# Swapping side chains in a minibinder against a Vibrio DUF2147 protein

The target is a DUF2147 domain-containing protein from Vibrio.

Target sequence: MKIFRTLLCLALSAPSFASIANSDQLVGAWKCSTALPISWLDALSIYSPDGSFTGVASSITETKVHEGNVNFDLFLVGVWSLNGKELTTNISNVEIVPRNLQTKKEIETLKEAVNQPSLLYSVQEVLLLTNDKLRTRSGNGTIDNCVRAISASELRTKSE

Starting binder sequence: MKKLSEEDKERFADRILTVFRNGRFADRHPEKRKPLELLQKLLFEELIEDLKEYLGEDVKEFVKEFLREDSGRFDGLSDFIIRIVIAVFR

Structure prediction before any mutation:
């Protein structure tokens, strides 16, 4: 029995045609927080001008089962695109690293879960995008709230 | 300045390993090296800022304990921890 599916929410295509989010405003680094049904996910992600996506996320599962909490890190690389308000992310590689013994016992199940194609391909609706804030909705209704950590100009400067 | 509790030590140990492992992930993905190195730098800077909120003697003791227990588990980890000490007490 697989105990946990990774709760990185799969975003389904949203039928939004009303407005266009500015992709230049997305470029940079963002700190995001997502409340999941049984866990909590904090992430730091970089959306690069060339369409590259990189990220690090940490999760803590609140479920107190007989065997304790499931905690792990995710390391992600992929690509992104923004068409109108439709943010698409394609992850080409994910590494999951357990942070405690309970998660280590379940690591093979978690590796299978995070590598499901439906989790590696994400489509989110951009609800808010300003210089400082990004808010998105996935297909299952999950809301990500993000604050900017690095502007586009800082990213170019710090990248050489 | 705050005392470094046992719960704080556990959380900082996890964060140190996360920042260290991001560097290893960047080594495995040279085509994404620049943004991955920037991610590590941001995580490192945040870690240093947070550690500076704690009593220096508590942080020194924590680092000694961490080095004693974990430094040989991963190649390069002790060097990374030394960089943390240098950054916190610079």
């Amino acid at each position: 029995m697989k105990i946990f599916r990774t709760l990185l929410c799969l975003a389904l295509s949203a039928p939004s045609f009303a407005s266009i989010a500015n992709s230049d405003q997305l470029v940079g680094a963002w700190k995001c927080s997502t409340a999941l049904p049984i866990s909590w996910l904090d992430a730091l992600s970089i959306y690069s001008p060339d369409g590259s996506f990189t990220g690090v996320a940490s999760s803590i599962t609140e479920t107190k089962v007989h065997e304790g909490n499931v905690n792990f890190d995710l390391f992600l690389v992929g690509v992104w695109s923004l068409n109108g308000k439709e943010l698409t992310t394609n992850i080409s590689n994910v590494e999951i690293v357990p942070r405690n013994l309970q998660t280590k016992k379940e690591i093979e199940t978690l590796k299978e879960a995070v590598n499901q194609p439906s989790l590696l391909y994400s489509v989110q609706e951009v609800l808010l995008l300003t210089n400082d804030k990004l808010r998105t909705r996935s297909g299952n209704g999950t809301i990500d709230n993000c604050v900017r950590a690095i502007s586009a100009s800082e990213l170019r400067t710090k990248s050489e | 300045m705050k005392k470094l509790s046992e719960e704080d030590k556990e959380r900082f140990a996890d964060r140190i390993l996360t920042v260290f492992r991001n560097g290893r992930f960047a080594d495995r993905h040279p085509e994404k090296r620049k943004p991955l190195e920037l991610l590590q730098k941001l995580l490192f800077e945040e870690l240093i800022e947070d550690l500076k909120e704690y009593l220096g003697e508590d942080v020194k003791e924590f680092v000694k304990e961490f080095l004693r227990e974990d430094s040989g588990r991963f190649d390069g980890l002790s060097d990374f921890i030394i960089r943390i000490v240098i950054a916190v007490f610079r």

All structures and binding changes described here are computed predictions, not measurements.

## 1. Arg28Leu and Glu45Arg

Q: What would you expect if the binder took on Arg28Leu and Glu45Arg?

A: Expect much weaker binding, so the starting design stays. Arg28, in the binder's first helix, forms a salt bridge with target Glu95, while Glu45, in the second helix, only grazes target Lys158. The candidate cannot be placed reliably on the target. Leucine cannot form a salt bridge, which may be part of the reason.

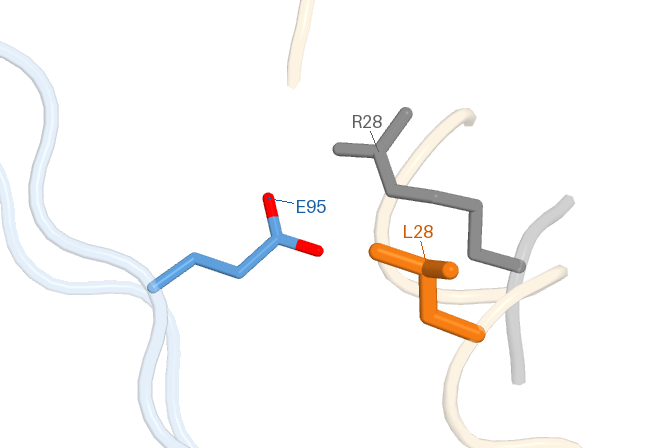
Arg28Leu near target Glu95, overlaid on the earlier pose, with the old side chain gray, the new one orange and the target's residues blue. The close-ups each come from a single predicted structure, whose polar contacts are dashed; a bond that most other predictions lack is treated as absent in the text.

## 2. Arg21Met and Leu38Phe

Q: Do Arg21Met and Leu38Phe improve recognition of the target?

A: No, predicted recognition worsens sharply, and neither swap is kept. Binder Arg21, in the first helix, rests on target Phe75 and Val97. Leu38, in the second, nestles among target Ile46, Ile150, Leu155 and Lys158. A phenyl ring may crowd that space, but there is no dependable model of the complex to check.

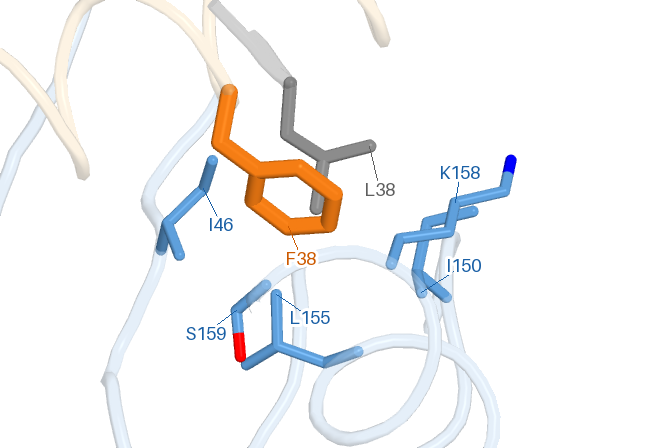
Leu38Phe with target Ile46, Ile150, Leu155 and Lys158.

## 3. Phe25Gln and Leu38His

Q: Would dropping the candidate with Phe25Gln and Leu38His mean missing a better binder?

A: No, drop it; predicted binding declines steeply. Phe25, in the binder's first helix, lies across target strand residues Phe75, Leu76, Val77 and Glu95. Both swaps put polar groups where hydrophobic ones meet a largely nonpolar surface, which could explain why no convincing bound arrangement emerges.

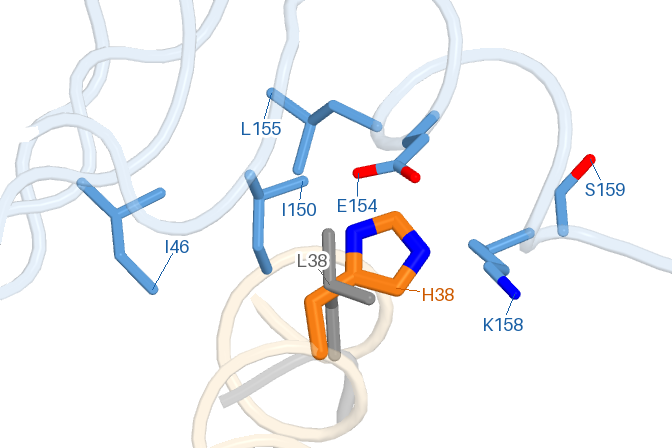
Leu38His with target Ile46, Ile150, Leu155 and Lys158.

## 4. Lys34Glu and Leu39Val

Q: Do Lys34Glu and Leu39Val hurt binding?

A: Yes, they are predicted to hurt it badly, and both are discarded. In the binder's second helix, position 34 only brushes target Ser159 with either charge. Leu39 contacts target Leu44, Ile46, Thr54 and Gly55, whereas valine reaches Ile46 and Val56. The shorter side chain probably underfills this patch, though the charge reversal may also matter.

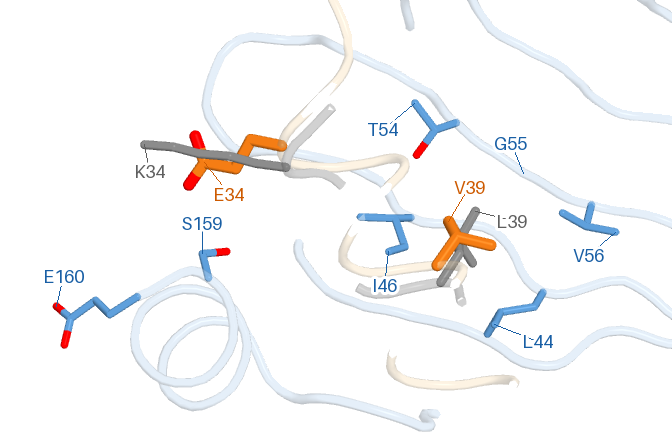
Leu39Val and Lys34Glu with target Leu44, Ile46, Thr54, Gly55, Val56 and Ser159.

## 5. Lys34Asn and Lys41Glu

Q: What do Lys34Asn and Lys41Glu do to affinity for the target?

A: They greatly reduce predicted affinity, so the starting design stands. Binder Lys34 hardly meets the target, and Lys41, also in the second helix, sits near the like charge of target Lys158. Glutamate might seem a better neighbour, yet the candidate finds no reliable placement. The original contacts do not explain this.

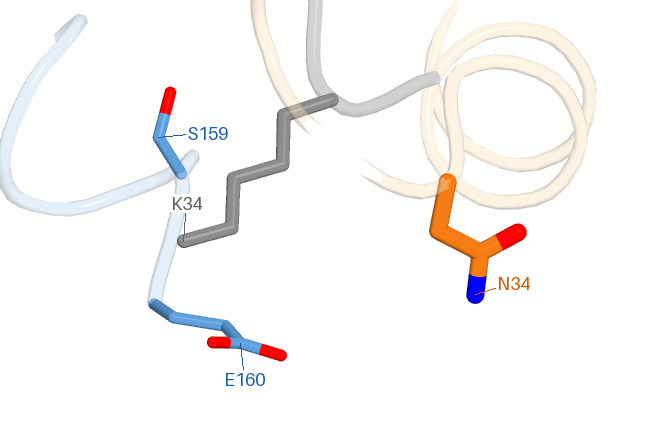
Lys34Asn near target Ser159 and Glu160, overlaid on the earlier pose.

## 6. Arg21Lys and Leu42Val

Q: How would Arg21Lys and Leu42Val change engagement with the target?

A: They weaken modelled engagement and are left behind. Binder Lys21 keeps target Phe75 but loses Val97. In the second helix, Val42 touches target Leu44 and Ile150 as leucine does, while binder Leu43 loses target Val56. Thinner packing along both helices is a plausible cause.

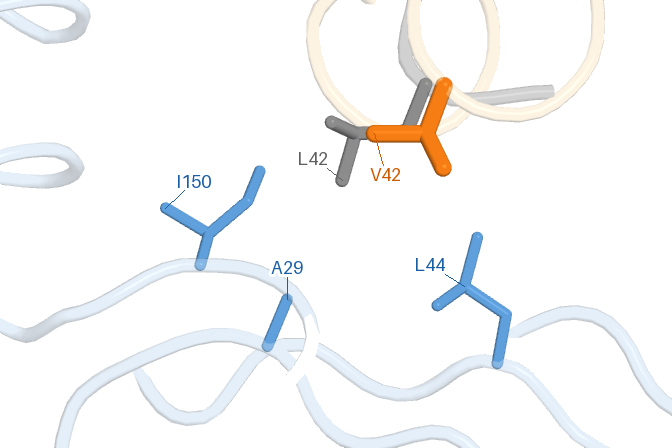
Leu42Val with target Ala29, Leu44 and Ile150.

## 7. Leu36Met and Leu42Phe

Q: What would you expect from Leu36Met together with Leu42Phe?

A: Expect far weaker binding, so both leucines stay. From the binder's second helix, Leu36 lies against target Thr54 and Val77, and Leu42 against target Leu44 and Ile150. Longer or bulkier side chains may keep the helix from seating on the strands, although the new complex is too uncertain to show it.

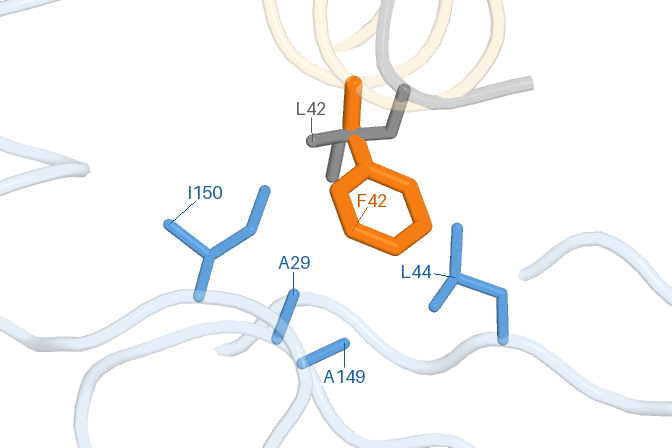
Leu42Phe with target Ala29, Leu44, Ala149 and Ile150.

## 8. Phe25Leu and Arg28Gln

Q: Do Phe25Leu and Arg28Gln confer better recognition?

A: No, computed recognition is much worse, and the starting design remains the best so far. No trustworthy pose results. Leucine probably covers less of the target around Phe75 and Val77 than the aromatic ring, and neutral glutamine cannot pair charges with target Glu95. Either loss could be responsible.

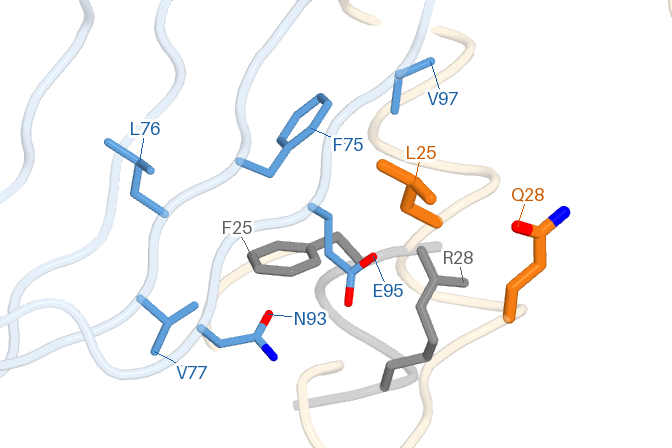
Phe25Leu and Arg28Gln with target Phe75, Leu76, Val77 and Glu95.

## 9. Lys32Tyr and Glu46Asp

Q: Would dropping the candidate with Lys32Tyr and Glu46Asp mean missing a better binder?

A: Yes, keep it; it is predicted to bind better and becomes the best design so far. In the loop between the binder's first two helices, Lys32 hydrogen-bonds to target Ser52 and the backbone of Gly78. Tyrosine gives up those bonds, keeps the packing on target Ser52, Thr54 and Val77, and extends it to Gly78. A flat ring may suit these small residues. Asp46, in the second helix, preserves the salt bridge to target Lys31 and may share the credit.

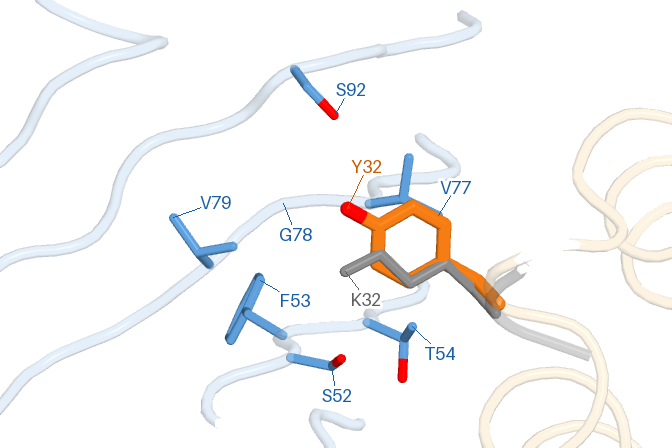
Lys32Tyr with target Ser52, Thr54, Val77 and Gly78.

## 10. Tyr32Thr and Leu39Asn

Q: Do Tyr32Thr and Leu39Asn hurt binding?

A: Yes, predicted binding suffers greatly, so candidate 9 stays in place. The model cannot settle on a bound position. Threonine removes the ring from the binder's loop, and asparagine offers a polar amide to target Leu44 and Ile46, so both plausibly cost nonpolar packing.

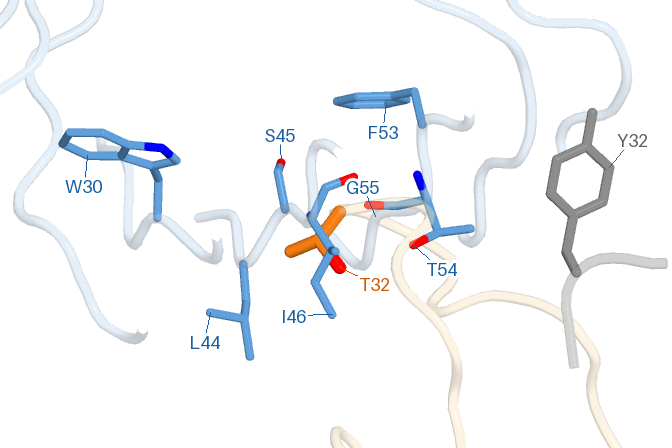
Tyr32Thr overlaid on the earlier pose, with target Leu44, Ile46, Phe53 and Thr54.

## 11. Arg21Lys and Asn22Lys

Q: What do Arg21Lys and Asn22Lys do to affinity?

A: They cut predicted affinity severely and are not carried forward. In the binder's first helix, Arg21 and Asn22 both touch target Phe75, and Asn22 also meets target Val56. A long, charged lysine may fit poorly at position 22, but the candidate's placement is too doubtful to confirm that.

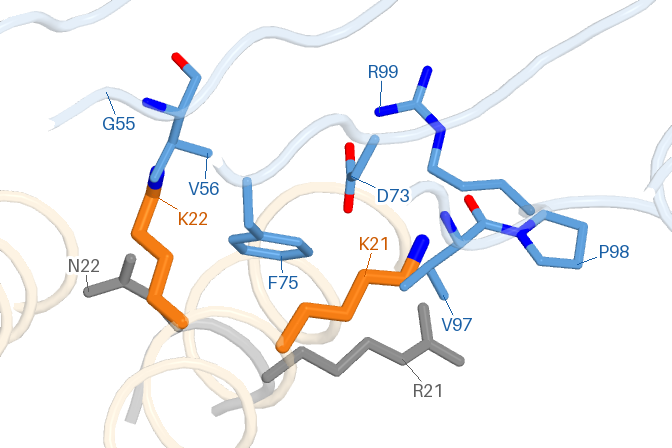
Asn22Lys and Arg21Lys overlaid on the earlier pose, with target Val56, Phe75 and Val97.

## 12. His29Thr and Tyr32His

Q: How would His29Thr and Tyr32His change engagement?

A: They weaken predicted engagement drastically, and candidate 9 is retained. Binder His29 packs against and hydrogen-bonds to target Asn93, while threonine makes no lasting contact. The binder adopts a different pose, with His32 touching target Phe75 and hydrogen-bonding to target Glu95. This suggests the loop helps set the binder's position.

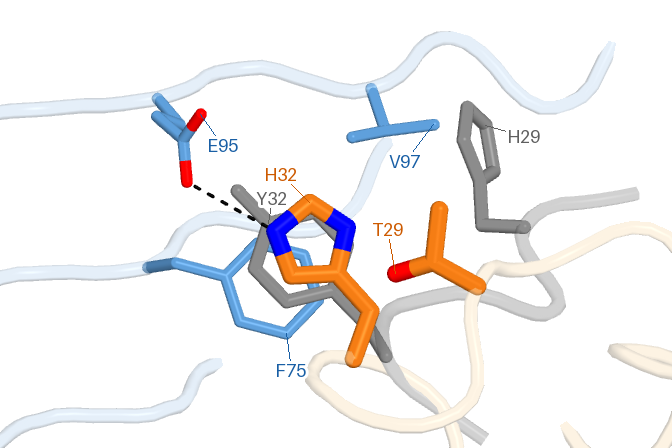
Tyr32His and His29Thr with target Phe75, Glu95 and Val97, the old binder overlaid on the new pose.

## 13. Leu39Ile and Leu42Ile

Q: What would you expect from Leu39Ile together with Leu42Ile?

A: Expect stronger binding; this becomes the best design so far. Binder Ile39 keeps target Leu44, Ile46, Thr54 and Gly55 and adds Val56. Ile42 keeps target Leu44 and trades Ile150 for Ser151.

Nearby, binder Pro35 gains contact with target Ile46, and target Ser151 gains packing from binder Lys41 and a hydrogen bond from Glu45. Binder Leu36 and Leu38 lose target Val77 and Ile150, respectively. Isoleucine has leucine's volume but branches closer to the backbone, so the pair may seat the helix more snugly.

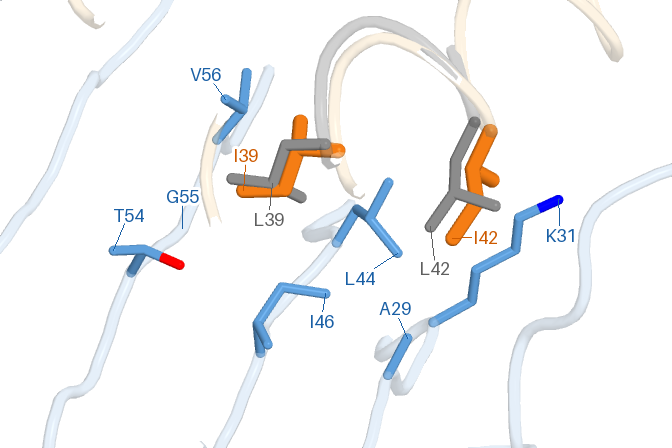
Leu39Ile and Leu42Ile with target Leu44, Ile46, Thr54, Gly55 and Val56.

## 14. Asp14Gln and Glu45His

Q: Do Asp14Gln and Glu45His improve recognition?

A: No, predicted recognition is about the same, so candidate 13 stays. Position 14, in the binder's first helix, touches target Arg99 either way. His45 loses glutamate's hydrogen bonds to target Ser151, Ala152 and Ser153, and binder Lys41, Ile42 and Glu49 also lose packing on that stretch. These contacts may add little, unless Gln14 offsets their loss.

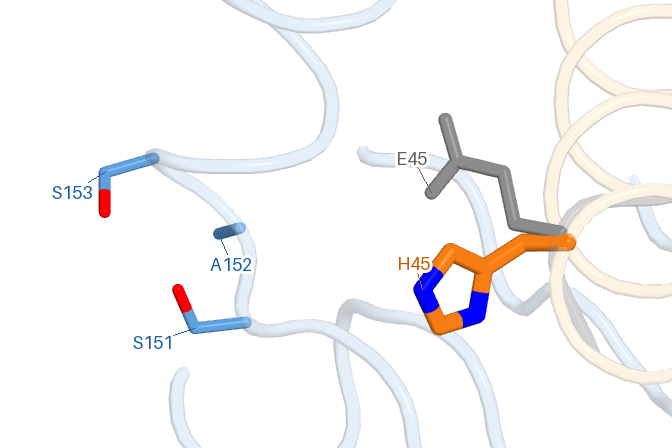
Glu45His with target Ser151, Ala152 and Ser153.

## 15. Arg21His and Arg28Lys

Q: Would dropping the candidate with Arg21His and Arg28Lys mean missing a better binder?

A: No, it is predicted to bind about the same and is not adopted. Binder His21 still lies on target Phe75 and Val97, and Lys28 maintains the salt bridge with target Glu95. Each replacement appears to do the job of its arginine.

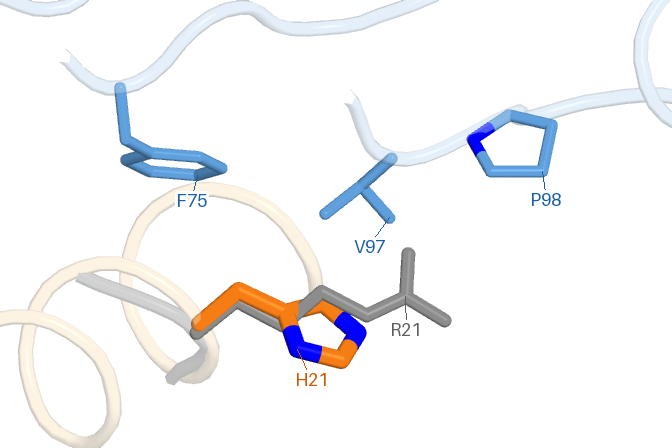
Arg21His with target Phe75, Val97 and Pro98.

## 16. His29Leu and Ile42Val

Q: Do His29Leu and Ile42Val hurt binding?

A: Yes, the predicted loss is large, and neither is kept. Binder Leu29 still touches target Val77 and Asn93 but loses the hydrogen bond to Asn93. Val42 keeps target Leu44 and shifts from Ser151 to Ile150, while binder Lys41 and Glu45 lose contacts around target Ser151. Candidate 14 tolerates similar losses around Ser151, so the missing Asn93 bond or the smaller valine seems a likelier cause.

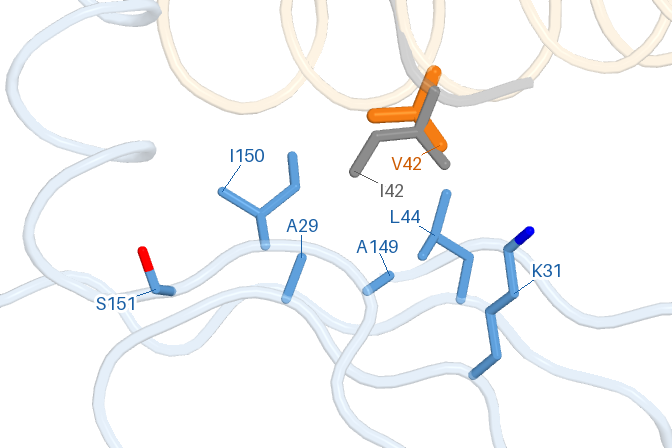
Ile42Val with target Leu44, Ile150 and Ser151.

## 17. Arg21Leu and Arg28His

Q: What do Arg21Leu and Arg28His do to affinity?

A: They lower computed affinity a great deal, so both arginines stay. Binder Leu21 retains target Phe75 and Val97, but His28 scarcely reaches target Glu95. The second helix also exchanges contacts with target Ser151 for Ile150, and the backbone of binder Asp14 gains a hydrogen bond to target Arg99. The broken salt bridge is the main suspect: candidates with leucine, glutamine or histidine at position 28 all fare badly, unlike the one with lysine.

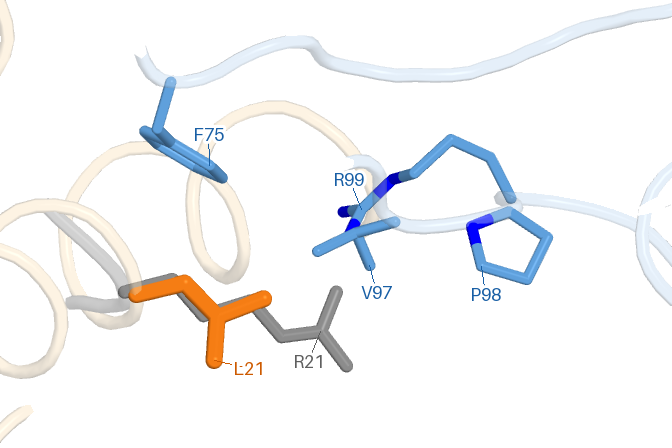
Arg21Leu with target Phe75, Val97, Pro98 and Arg99.

## 18. Tyr32Asn and Glu45Asp

Q: How would Tyr32Asn and Glu45Asp change engagement?

A: They weaken predicted engagement and are set aside. Binder Asn32 keeps target Thr54 and Val77 but loses Ser52 and Gly78. The shorter Asp45 finds no stable partner, and the second helix swaps packing on target Ser151 and Ala152 for Ile150. Given candidate 14, losing the tyrosine ring probably matters more.

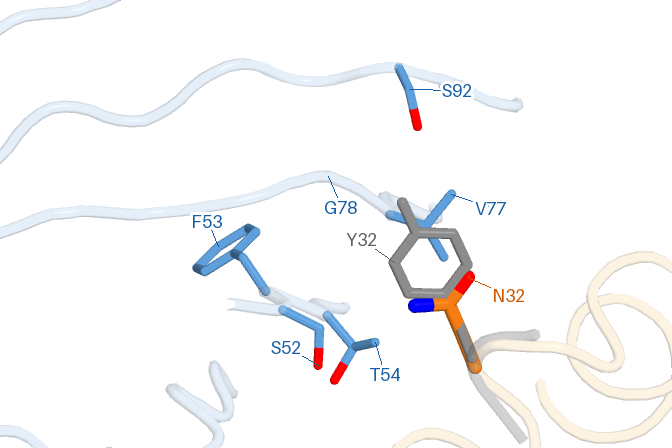
Tyr32Asn with target Ser52, Thr54, Val77 and Gly78.

## The best design and what this target wants

Candidate 13 is the best overall. It carries Lys32Tyr, Leu39Ile, Leu42Ile and Glu46Asp, has a confidently modelled interface, and is predicted to bind far better than the starting design.

Final binder sequence: MKKLSEEDKERFADRILTVFRNGRFADRHPEYRKPLELIQKILFEDLIEDLKEYLGEDVKEFVKEFLREDSGRFDGLSDFIIRIVIAVFR

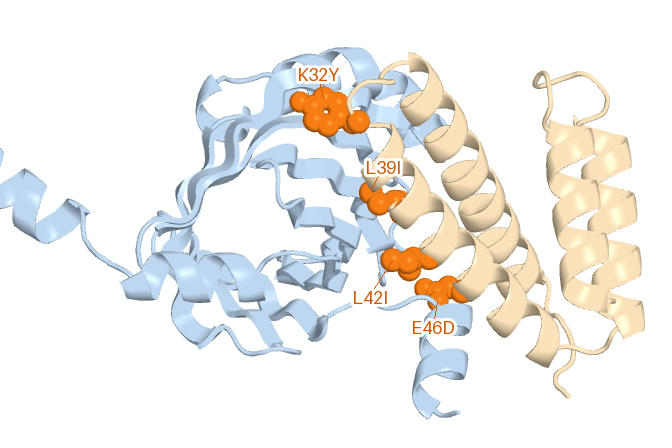
The final complex, with the target pale blue, the binder pale orange and the side chains that differ from the start as orange spheres.

Every candidate pairs two swaps, so preferences at single positions are inferences. The predictions favor a binder that covers the target's strands with closely fitting, mostly nonpolar side chains. That means phenylalanine at binder position 25 over target Phe75 and Val77, tyrosine at 32 over target Ser52 and Gly78, and isoleucines at 39 and 42 around target Leu44, with leucines retained at 36 and 38.

Around this core, they favor arginine or lysine at binder position 28 for target Glu95, histidine at 29 for target Asn93, and an acidic residue at 46 for target Lys31. Arginine or histidine at 21 covers target Phe75 and Val97, with asparagine retained at 22. The hydrogen bonds of binder Glu45 look less important.

The predictions argue against valine at 39 or 42, phenylalanine at 38 or 42, and polar replacements at 25, 38 or 39. They also disfavor shrinking Tyr32 or giving up the polar links to target Glu95 and Asn93.